A nanobody against a Halobacteriales TIM barrel protein

The starting design is a 116-residue nanobody set against a xylose isomerase-like TIM barrel domain-containing protein from Halobacteriales. Every structure and effect on binding here is a computed estimate, plausible perhaps, but never measured.

Target sequence: MPARGSRGSNSARTGTPTRSTRNSSNTASRCRAAAEDFATGDVVVMWIDPEHFETRERVEATAERLTDLADRVAEHGLQLNYHNHAHEFTDLGETTGYELLVEEAEGVKFELDAGWAGTGGATPAALLRDIADHVTLVHIKDMNFETGEFVTFGEGDLDVEGVVSAARDADVEWLLFENDEPTDPVAEPAHASVTLDRYTDHYC

Starting design: EVQLVESGGGQVETGGSLRLSCQASGSDFIIMAMAWFRQRPGKEREFVATIFFWNDRTTYGSSVKGRFTISRDNAKSTVYLQMNSLKPEDTAVYYCYAPTPDSGSWGQGTQVTVSS

Structure prediction before any mutation:
Amino acid sequence: MPARGSRGSNSARTGTPTRSTRNSSNTASRCRAAAEDFATGDVVVMWIDPEHFETRERVEATAERLTDLADRVAEHGLQLNYHNHAHEFTDLGETTGYELLVEEAEGVKFELDAGWAGTGGATPAALLRDIADHVTLVHIKDMNFETGEFVTFGEGDLDVEGVVSAARDADVEWLLFENDEPTDPVAEPAHASVTLDRYTDHYC
Amino acid sequence: EVQLVESGGGQVETGGSLRLSCQASGSDFIIMAMAWFRQRPGKEREFVATIFFWNDRTTYGSSVKGRFTISRDNAKSTVYLQMNSLKPEDTAVYYCYAPTPDSGSWGQGTQVTVSS
């Protein structure tokens, strides 16, 4: 099981701060969802544990649950997004867990974390071009894919220029640049930075 | 925020072995990987080893490959660095690093001194 941490949004409005209680005390499997952000109209699921991506069957079940959640939030005029990390790119033979999730989840949009996607083995610019119709926001933070270190732009393995080009060609709505100096985020023209609430897995 | 605490440093003779530990703690955190870096006197911090938590893949810096082994416990909050065949040039402060989804956290470091 990957280790867990928490992140909160400094700017998000709390819509439904609900925490799912695990009844199974020895299994750390769970799904994390961000707090509803009424200013943006989005809800973000920021984490689903790695075991849910280990097989095609598990990913298909995950896609069904996200589809059901997307339907429920849509009743309130909200769009469900999923924010990837690296583990979703588990090799399933003819596809990855992430690509299968994108294909199978209905009514779900995606926040592509390009650095983590690359660390997980994807080619982020090419991936973005393939799935652009599903992507609402791209997180751009450079990383050394071999060490897992977050690094200054240009010092890591992320093809930042390629990802930016792909996002612009696809008219991706939001492009969020994150430097390893947290006081200096940069938004591209026609895009704006959005800070999203994160909270535990009520929606899973 | 995650906190990282290194332990197991100390003094050892050339050819000896030492085992470092890094314990992650904090409330409600996710860690994607844990890595060891080191800083030798007068040098910049350099990469030693990483273990990725979702697939247990490991990577090593060229100067330690074959001599050092990174591993983690099943609870996934503690990572170890087994250092064998130590040399005087391994003398450094060893730092634990852990990327969370958004940022990296560093420990305070533990001193390793290899005497000849």

Numbering runs sequentially along each chain, not by an antibody scheme. In the binder's first binding loop, CDR1, Ile30 and Met32 lie against target Trp47. In CDR2, Trp54 covers target Pro50, Ala86 and His87, while Thr50, Phe52 and Thr59 hold the target loop running from Glu146 to Phe150, helped by framework Phe37 and Phe47. CDR3 meets that loop too and reaches target His85, Trp116 and Lys141. All mutations are in the binder, each set made on the running best.

The first design changes phenylalanine 29 to isoleucine, phenylalanine 52 to valine and proline 101 to aspartate. Phe29 has no stable partner, Phe52 rests on target Glu146 through Gly148, and Pro101 meets target His85 and Trp116. Predicted affinity falls sharply. No reliable pose emerges, perhaps because valine covers less of the target loop than a ring does.

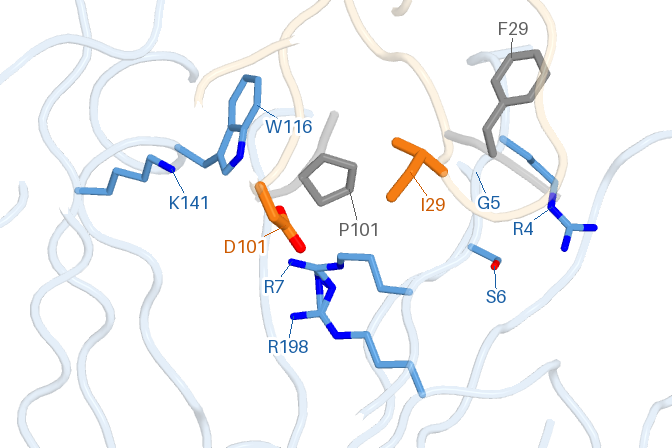
Proline 101 to aspartate and phenylalanine 29 to isoleucine are overlaid on the earlier pose near target Arg7 and Trp116, with old side chains gray, new ones orange and target residues blue. These views use one predicted model apiece and draw its polar contacts as dashes; the text goes by what most predictions agree on, which may be fewer bonds.

Next come isoleucine 30 to aspartate, methionine 32 to glutamine and tryptophan 54 to asparagine. The first two touch target Trp47, and the third the target patch around Pro50. The set is predicted to be very damaging. The binder finds no convincing placement, plausibly because polar groups replace so much hydrophobic surface.

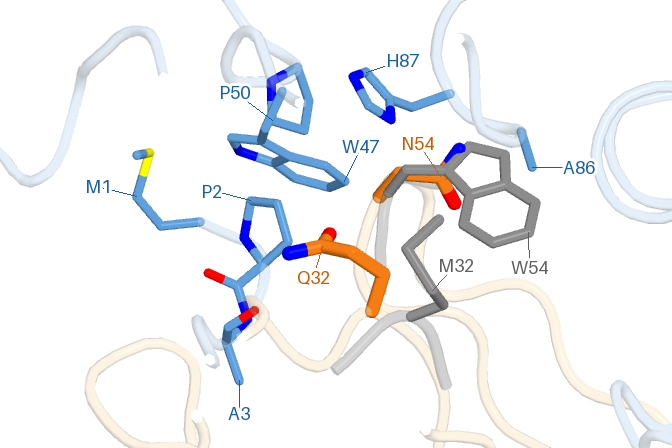
Methionine 32 to glutamine and tryptophan 54 to asparagine are overlaid near target Trp47, Pro50 and His87.

The third design has aspartate 28 to tyrosine, phenylalanine 53 to valine and tryptophan 54 to aspartate. Asp28 grazes target Ser6 and Phe53 has no lasting contact, leaving Trp54 as the only well-engaged residue. These mutations are expected to reduce affinity greatly. The pose is uncertain, and a small charged group probably substitutes poorly for the broad indole ring.

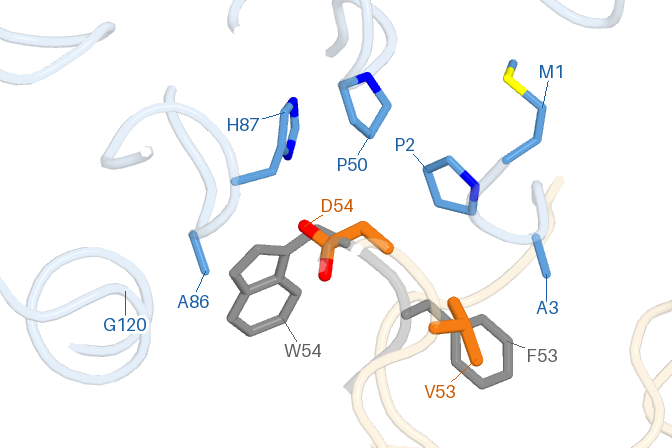
Tryptophan 54 to aspartate and phenylalanine 53 to valine are overlaid near target Pro50, Ala86 and His87.

Phenylalanine 29 to histidine is then paired with phenylalanine 52 to glutamine, altering one free ring and one that lies on target Glu146 through Gly148. Predicted affinity drops steeply, with no dependable pose. The likelier cause is position 52, since a flat ring suits the exposed backbone around a glycine.

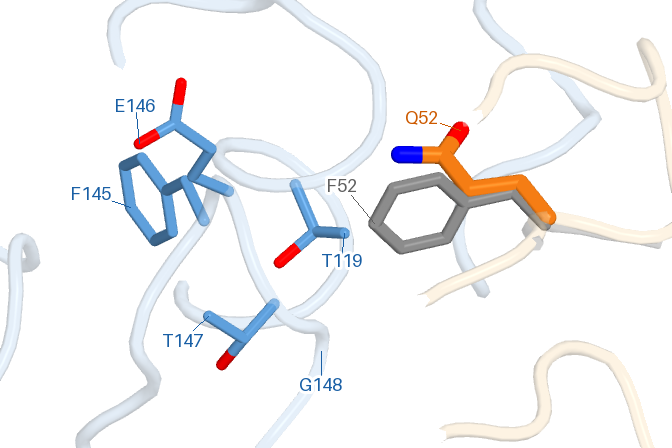
Phenylalanine 52 to glutamine is overlaid beside target Glu146, Thr147 and Gly148.

The fifth design combines threonine 59 to glycine, tyrosine 97 to glutamate and glycine 104 to aspartate. Thr59 hydrogen-bonds to the backbone of target Glu146. Tyr97 lies on target Glu149 and bonds to the backbone of target Phe150, which Gly104 skims. The combination is predicted to be severely damaging. No clear pose results, and the new carboxylates may be repelled by this acidic loop.

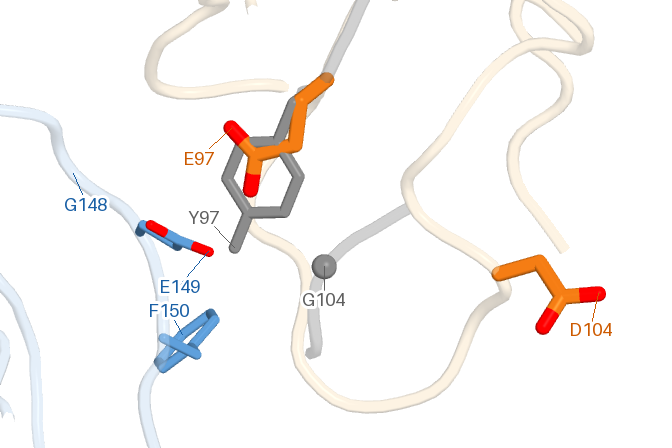
Glycine 104 to aspartate and tyrosine 97 to glutamate are overlaid near target Glu149 and Phe150.

Threonine 50 to proline comes with serine 103 to tyrosine and glycine 104 to asparagine. Thr50 hydrogen-bonds to the backbone of target Thr147, while the other two brush target Phe150. Predicted affinity falls a long way, and the placement is unresolved. Proline lacks threonine's hydroxyl and may distort the binder's strand, though added bulk in CDR3 could also matter.

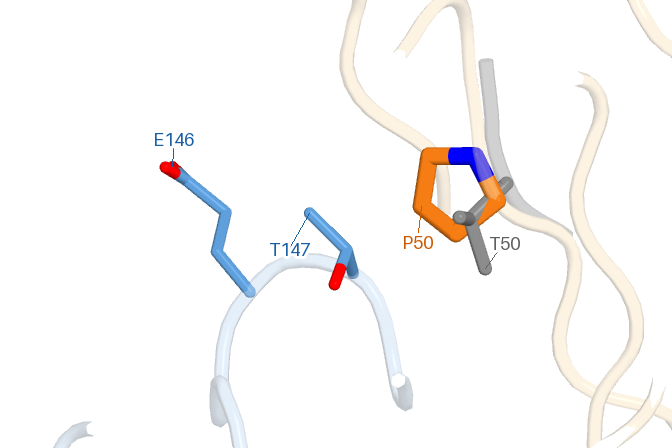
Threonine 50 to proline is overlaid beside target Glu146 and Thr147.

The seventh design makes phenylalanine 29 to serine, methionine 32 to leucine and phenylalanine 53 to leucine. Only Met32 has regular partners, target Trp47, His85 and Trp116. The mutations are expected to reduce affinity. Leu32 keeps the same neighbours and the other two stay uninvolved, so the contacts do not explain the loss.

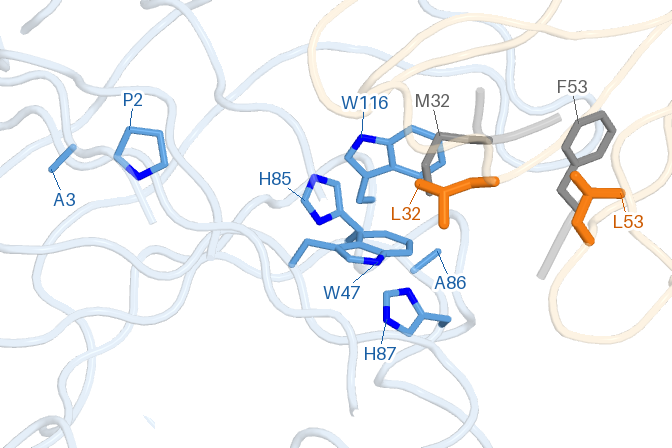
Methionine 32 to leucine and phenylalanine 53 to leucine appear with target Trp47, His85 and Trp116.

Another design joins tryptophan 54 to leucine with serine 103 to phenylalanine. Trp54 spans target Pro50, Ala86 and His87, whereas Ser103 only grazes target Lys141 and Phe150. The pair is predicted to be highly damaging and yields no trustworthy pose. Hydrophobicity alone may be insufficient at 54, or a ring may not fit at 103.

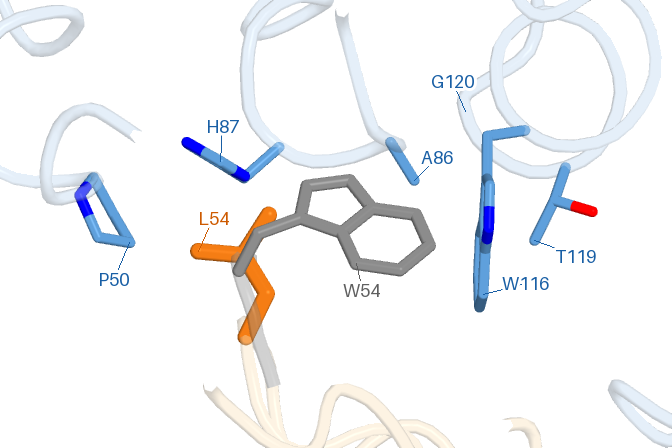
Tryptophan 54 to leucine is shown with target Pro50, Ala86 and His87.

The ninth design carries methionine 32 to valine and aspartate 102 to tyrosine. Met32 sits among target Trp47, His85 and Trp116, and Asp102 forms a salt bridge with target Arg7. Predicted affinity falls heavily. The binder shifts, Val32 misses target His85, and the salt bridge disappears, as does Pro101's backbone bond to target Trp116. Shorter reach and lost charge could both contribute.

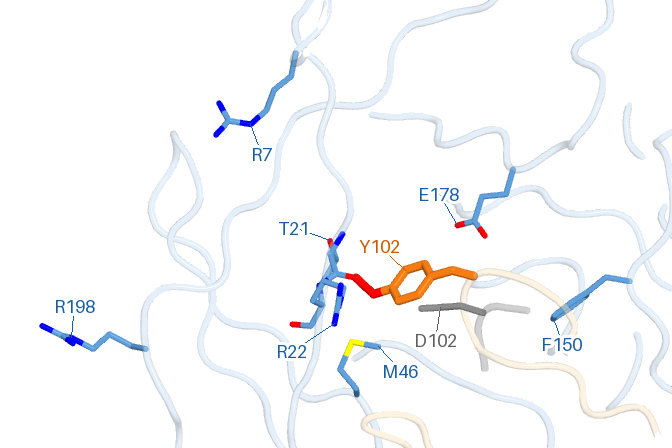
Aspartate 102 to tyrosine is shown with target Arg7, Phe150 and Arg198.

Still on the starting design, the next mutations are aspartate 28 to isoleucine, isoleucine 30 to proline and proline 101 to aspartate. Asp28 skims target Ser6, Ile30 touches target Arg32 and Trp47, and Pro101 meets target His85 and Trp116. Predicted affinity rises, making this the running best. In a shifted pose, Asp101 hydrogen-bonds to target His85 and keeps the backbone bond to target Trp116, while Pro30 and Phe29 both lean on target Trp47. Ile28 makes only glancing contacts. The new bond or a stiffer CDR1 may help, but neither is isolated.

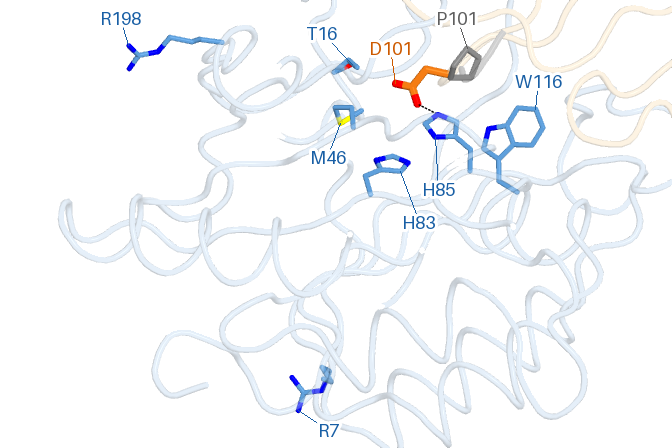
Proline 101 to aspartate is shown with target His85 and Trp116.

On this base come glycine 26 to threonine, proline 30 to valine and tyrosine 97 to arginine. Gly26 has no steady partner, Pro30 touches target Trp47, and Tyr97 holds target Glu149 and Phe150. The set is expected to reduce affinity severely, and no firm pose appears. Although arginine complements glutamate in charge, it may be unable to reproduce tyrosine's fit.

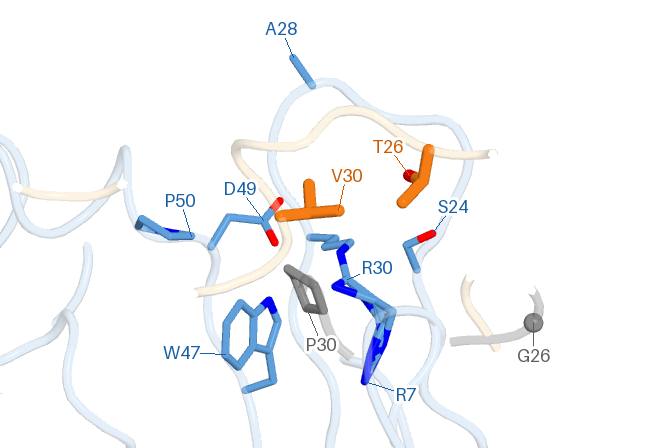
Proline 30 to valine and glycine 26 to threonine appear with target Trp47, Asp49 and Pro50.

The twelfth design changes proline 99 to alanine and glycine 104 to serine. Pro99 rests on target Trp116 and Phe150, and Gly104 lightly touches target Phe150 and Asp180. The pair is predicted to be advantageous and joins the running best. Ala99 keeps both partners, Ser104 settles against target Phe150, and Tyr97 gains a bond to the backbone of target Gly148. Yet the pose shifts, breaking Arg57's salt bridge to target Glu146, Asp101's bond to target His85 and Phe29's contact with target Trp47. Removing proline may let CDR3 seat better overall.

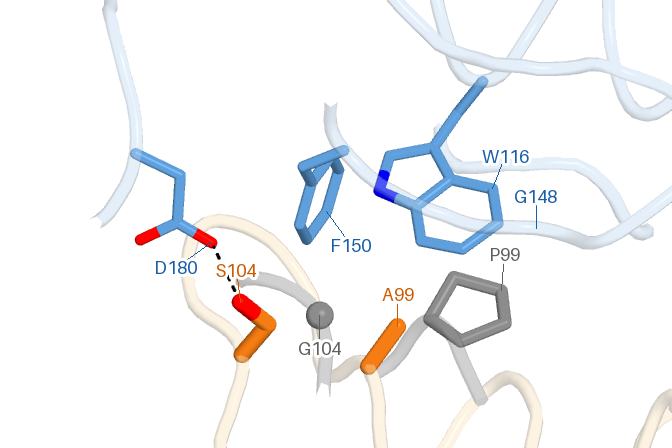
Proline 99 to alanine and glycine 104 to serine appear with target Trp116 and Phe150.

Next are isoleucine 28 to aspartate, threonine 50 to glutamine and tryptophan 54 to histidine. Ile28's backbone now bonds to target Arg4, Thr50 bonds to target Thr147, and Trp54 covers its usual patch. Predicted affinity plunges, leaving no credible pose. Glutamine may be too long for threonine's bond, and histidine too small to replace tryptophan.

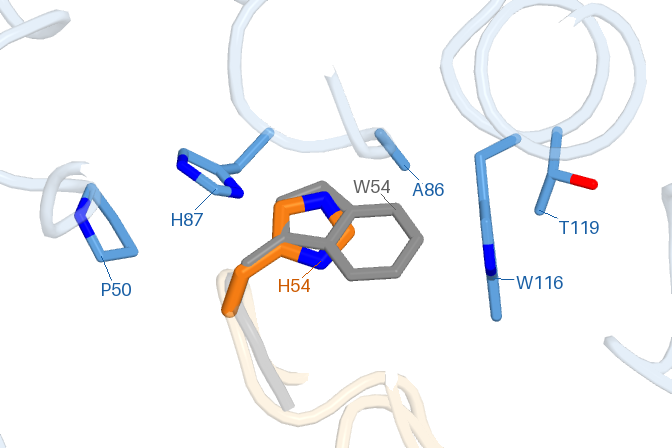
Tryptophan 54 to histidine is overlaid near target Pro50, Ala86 and His87.

The fourteenth design has phenylalanine 29 to serine, aspartate 101 to serine and serine 104 to glycine. The old residues lie against target Arg4, His85 and Phe150, respectively. These mutations are expected to enhance affinity, and all enter the running best. Ser101 makes backbone hydrogen bonds with target His85 and Trp116. That may outweigh the looser contacts at 29 and 104 and the loss of Tyr97's bond to target Gly148.

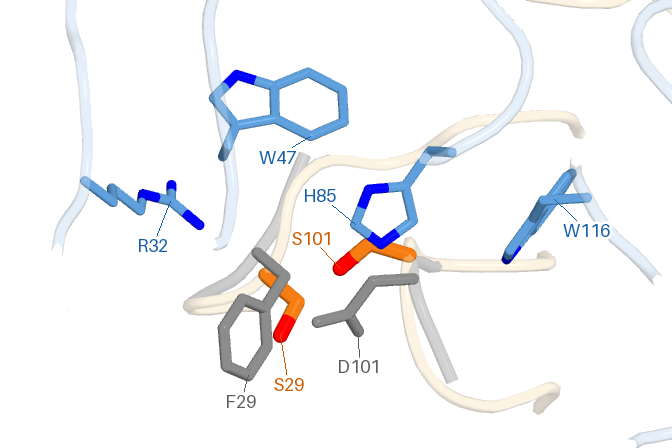
Aspartate 101 to serine and phenylalanine 29 to serine appear near target Trp47, His85 and Trp116, with the old binder laid onto the new pose.

Threonine 59 to phenylalanine is then tried with tyrosine 97 to glutamate and aspartate 102 to glycine. The old residues hydrogen-bond to target Glu146, Phe150 and Lys141, respectively. The design is predicted to be strongly damaging. Those bonds vanish as the binder shifts, along with Ser101's bond to target Trp116. Glu97 sits close to target Glu149, where like charges probably repel.

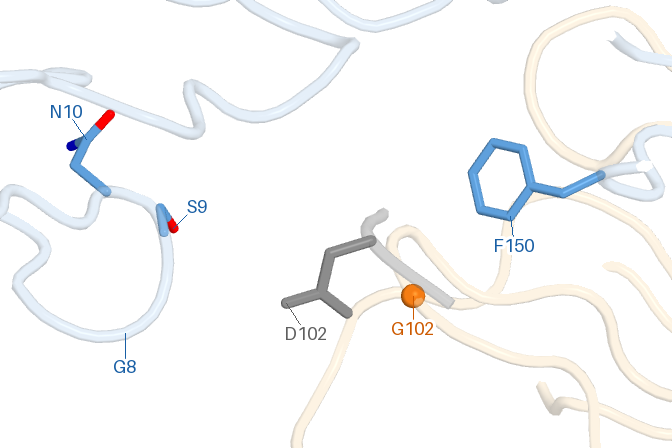
Aspartate 102 to glycine is shown with target Ser9, Asn10 and Phe150.

The sixteenth design brings isoleucine 28 to valine, tyrosine 97 to phenylalanine and glycine 104 to tryptophan. Ile28 is now unengaged, Tyr97 holds target Glu149 and Phe150, and Gly104 brushes the latter. Predicted affinity falls markedly. The binder adopts a different pose, with Phe97 on target Ala187 and Ala190 and Trp104 bonded to target Glu188. Losing the hydroxyl, adding bulk at 104, or both may disfavor the original site.

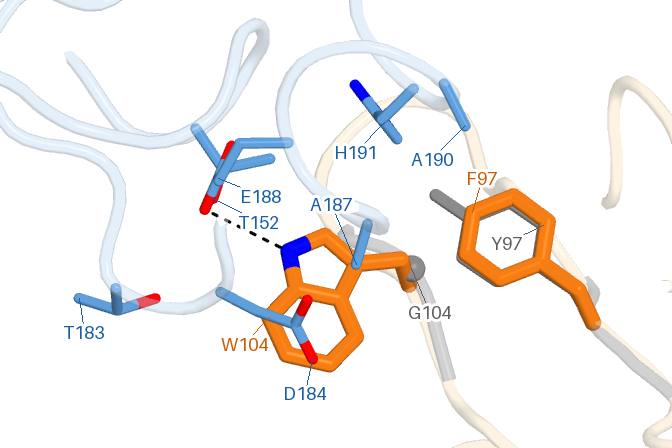
Glycine 104 to tryptophan and tyrosine 97 to phenylalanine appear near target Ala187, Glu188 and His191, with the old binder laid onto the new pose.

The fourteenth design is best overall, with a confidently modelled interface and predicted affinity far above the start. It carries aspartate 28 to isoleucine, phenylalanine 29 to serine, isoleucine 30 to proline, proline 99 to alanine and proline 101 to serine.

Final design: EVQLVESGGGQVETGGSLRLSCQASGSISPIMAMAWFRQRPGKEREFVATIFFWNDRTTYGSSVKGRFTISRDNAKSTVYLQMNSLKPEDTAVYYCYAATSDSGSWGQGTQVTVSS

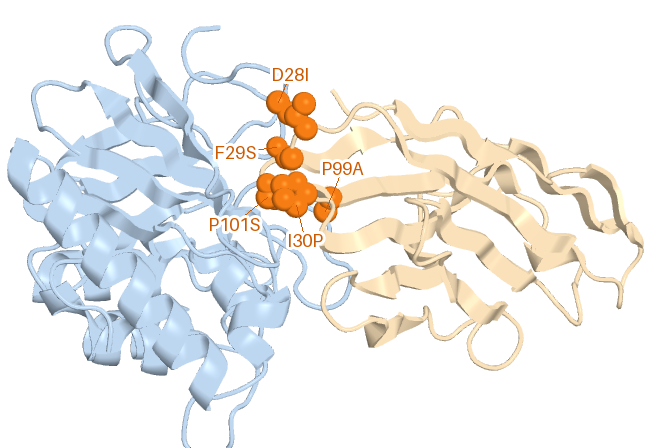
The final complex shows the target in pale blue and the binder in pale orange, with side chains that differ from the start as orange spheres.

The predictions favor a binder that holds the target's Glu146 to Phe150 loop with aromatic rings and with hydrogen bonds to its backbone. Binder Phe37, Phe47 and Phe52 supply rings, Thr50, Thr59 and Tyr97 supply bonds, and Arg57 pairs with target Glu146. They also favor a large aromatic at binder position 54, over target Pro50, Ala86 and His87, and a long, flexible methionine at 32, among target Trp47, His85 and Trp116.

The room for predicted gains lies in CDR1 and CDR3, with proline at 30 against target Trp47, small residues at 99 and 101, and backbone bonds from 101 and 102 to target His85, Trp116 and Lys141. Designs fare badly when they shrink binder residue 52 or 54, replace Thr50 or Tyr97, bring negative charge beside target Glu149, or put large side chains at 103 or 104. Since every design changes several residues together, each of these preferences remains an inference.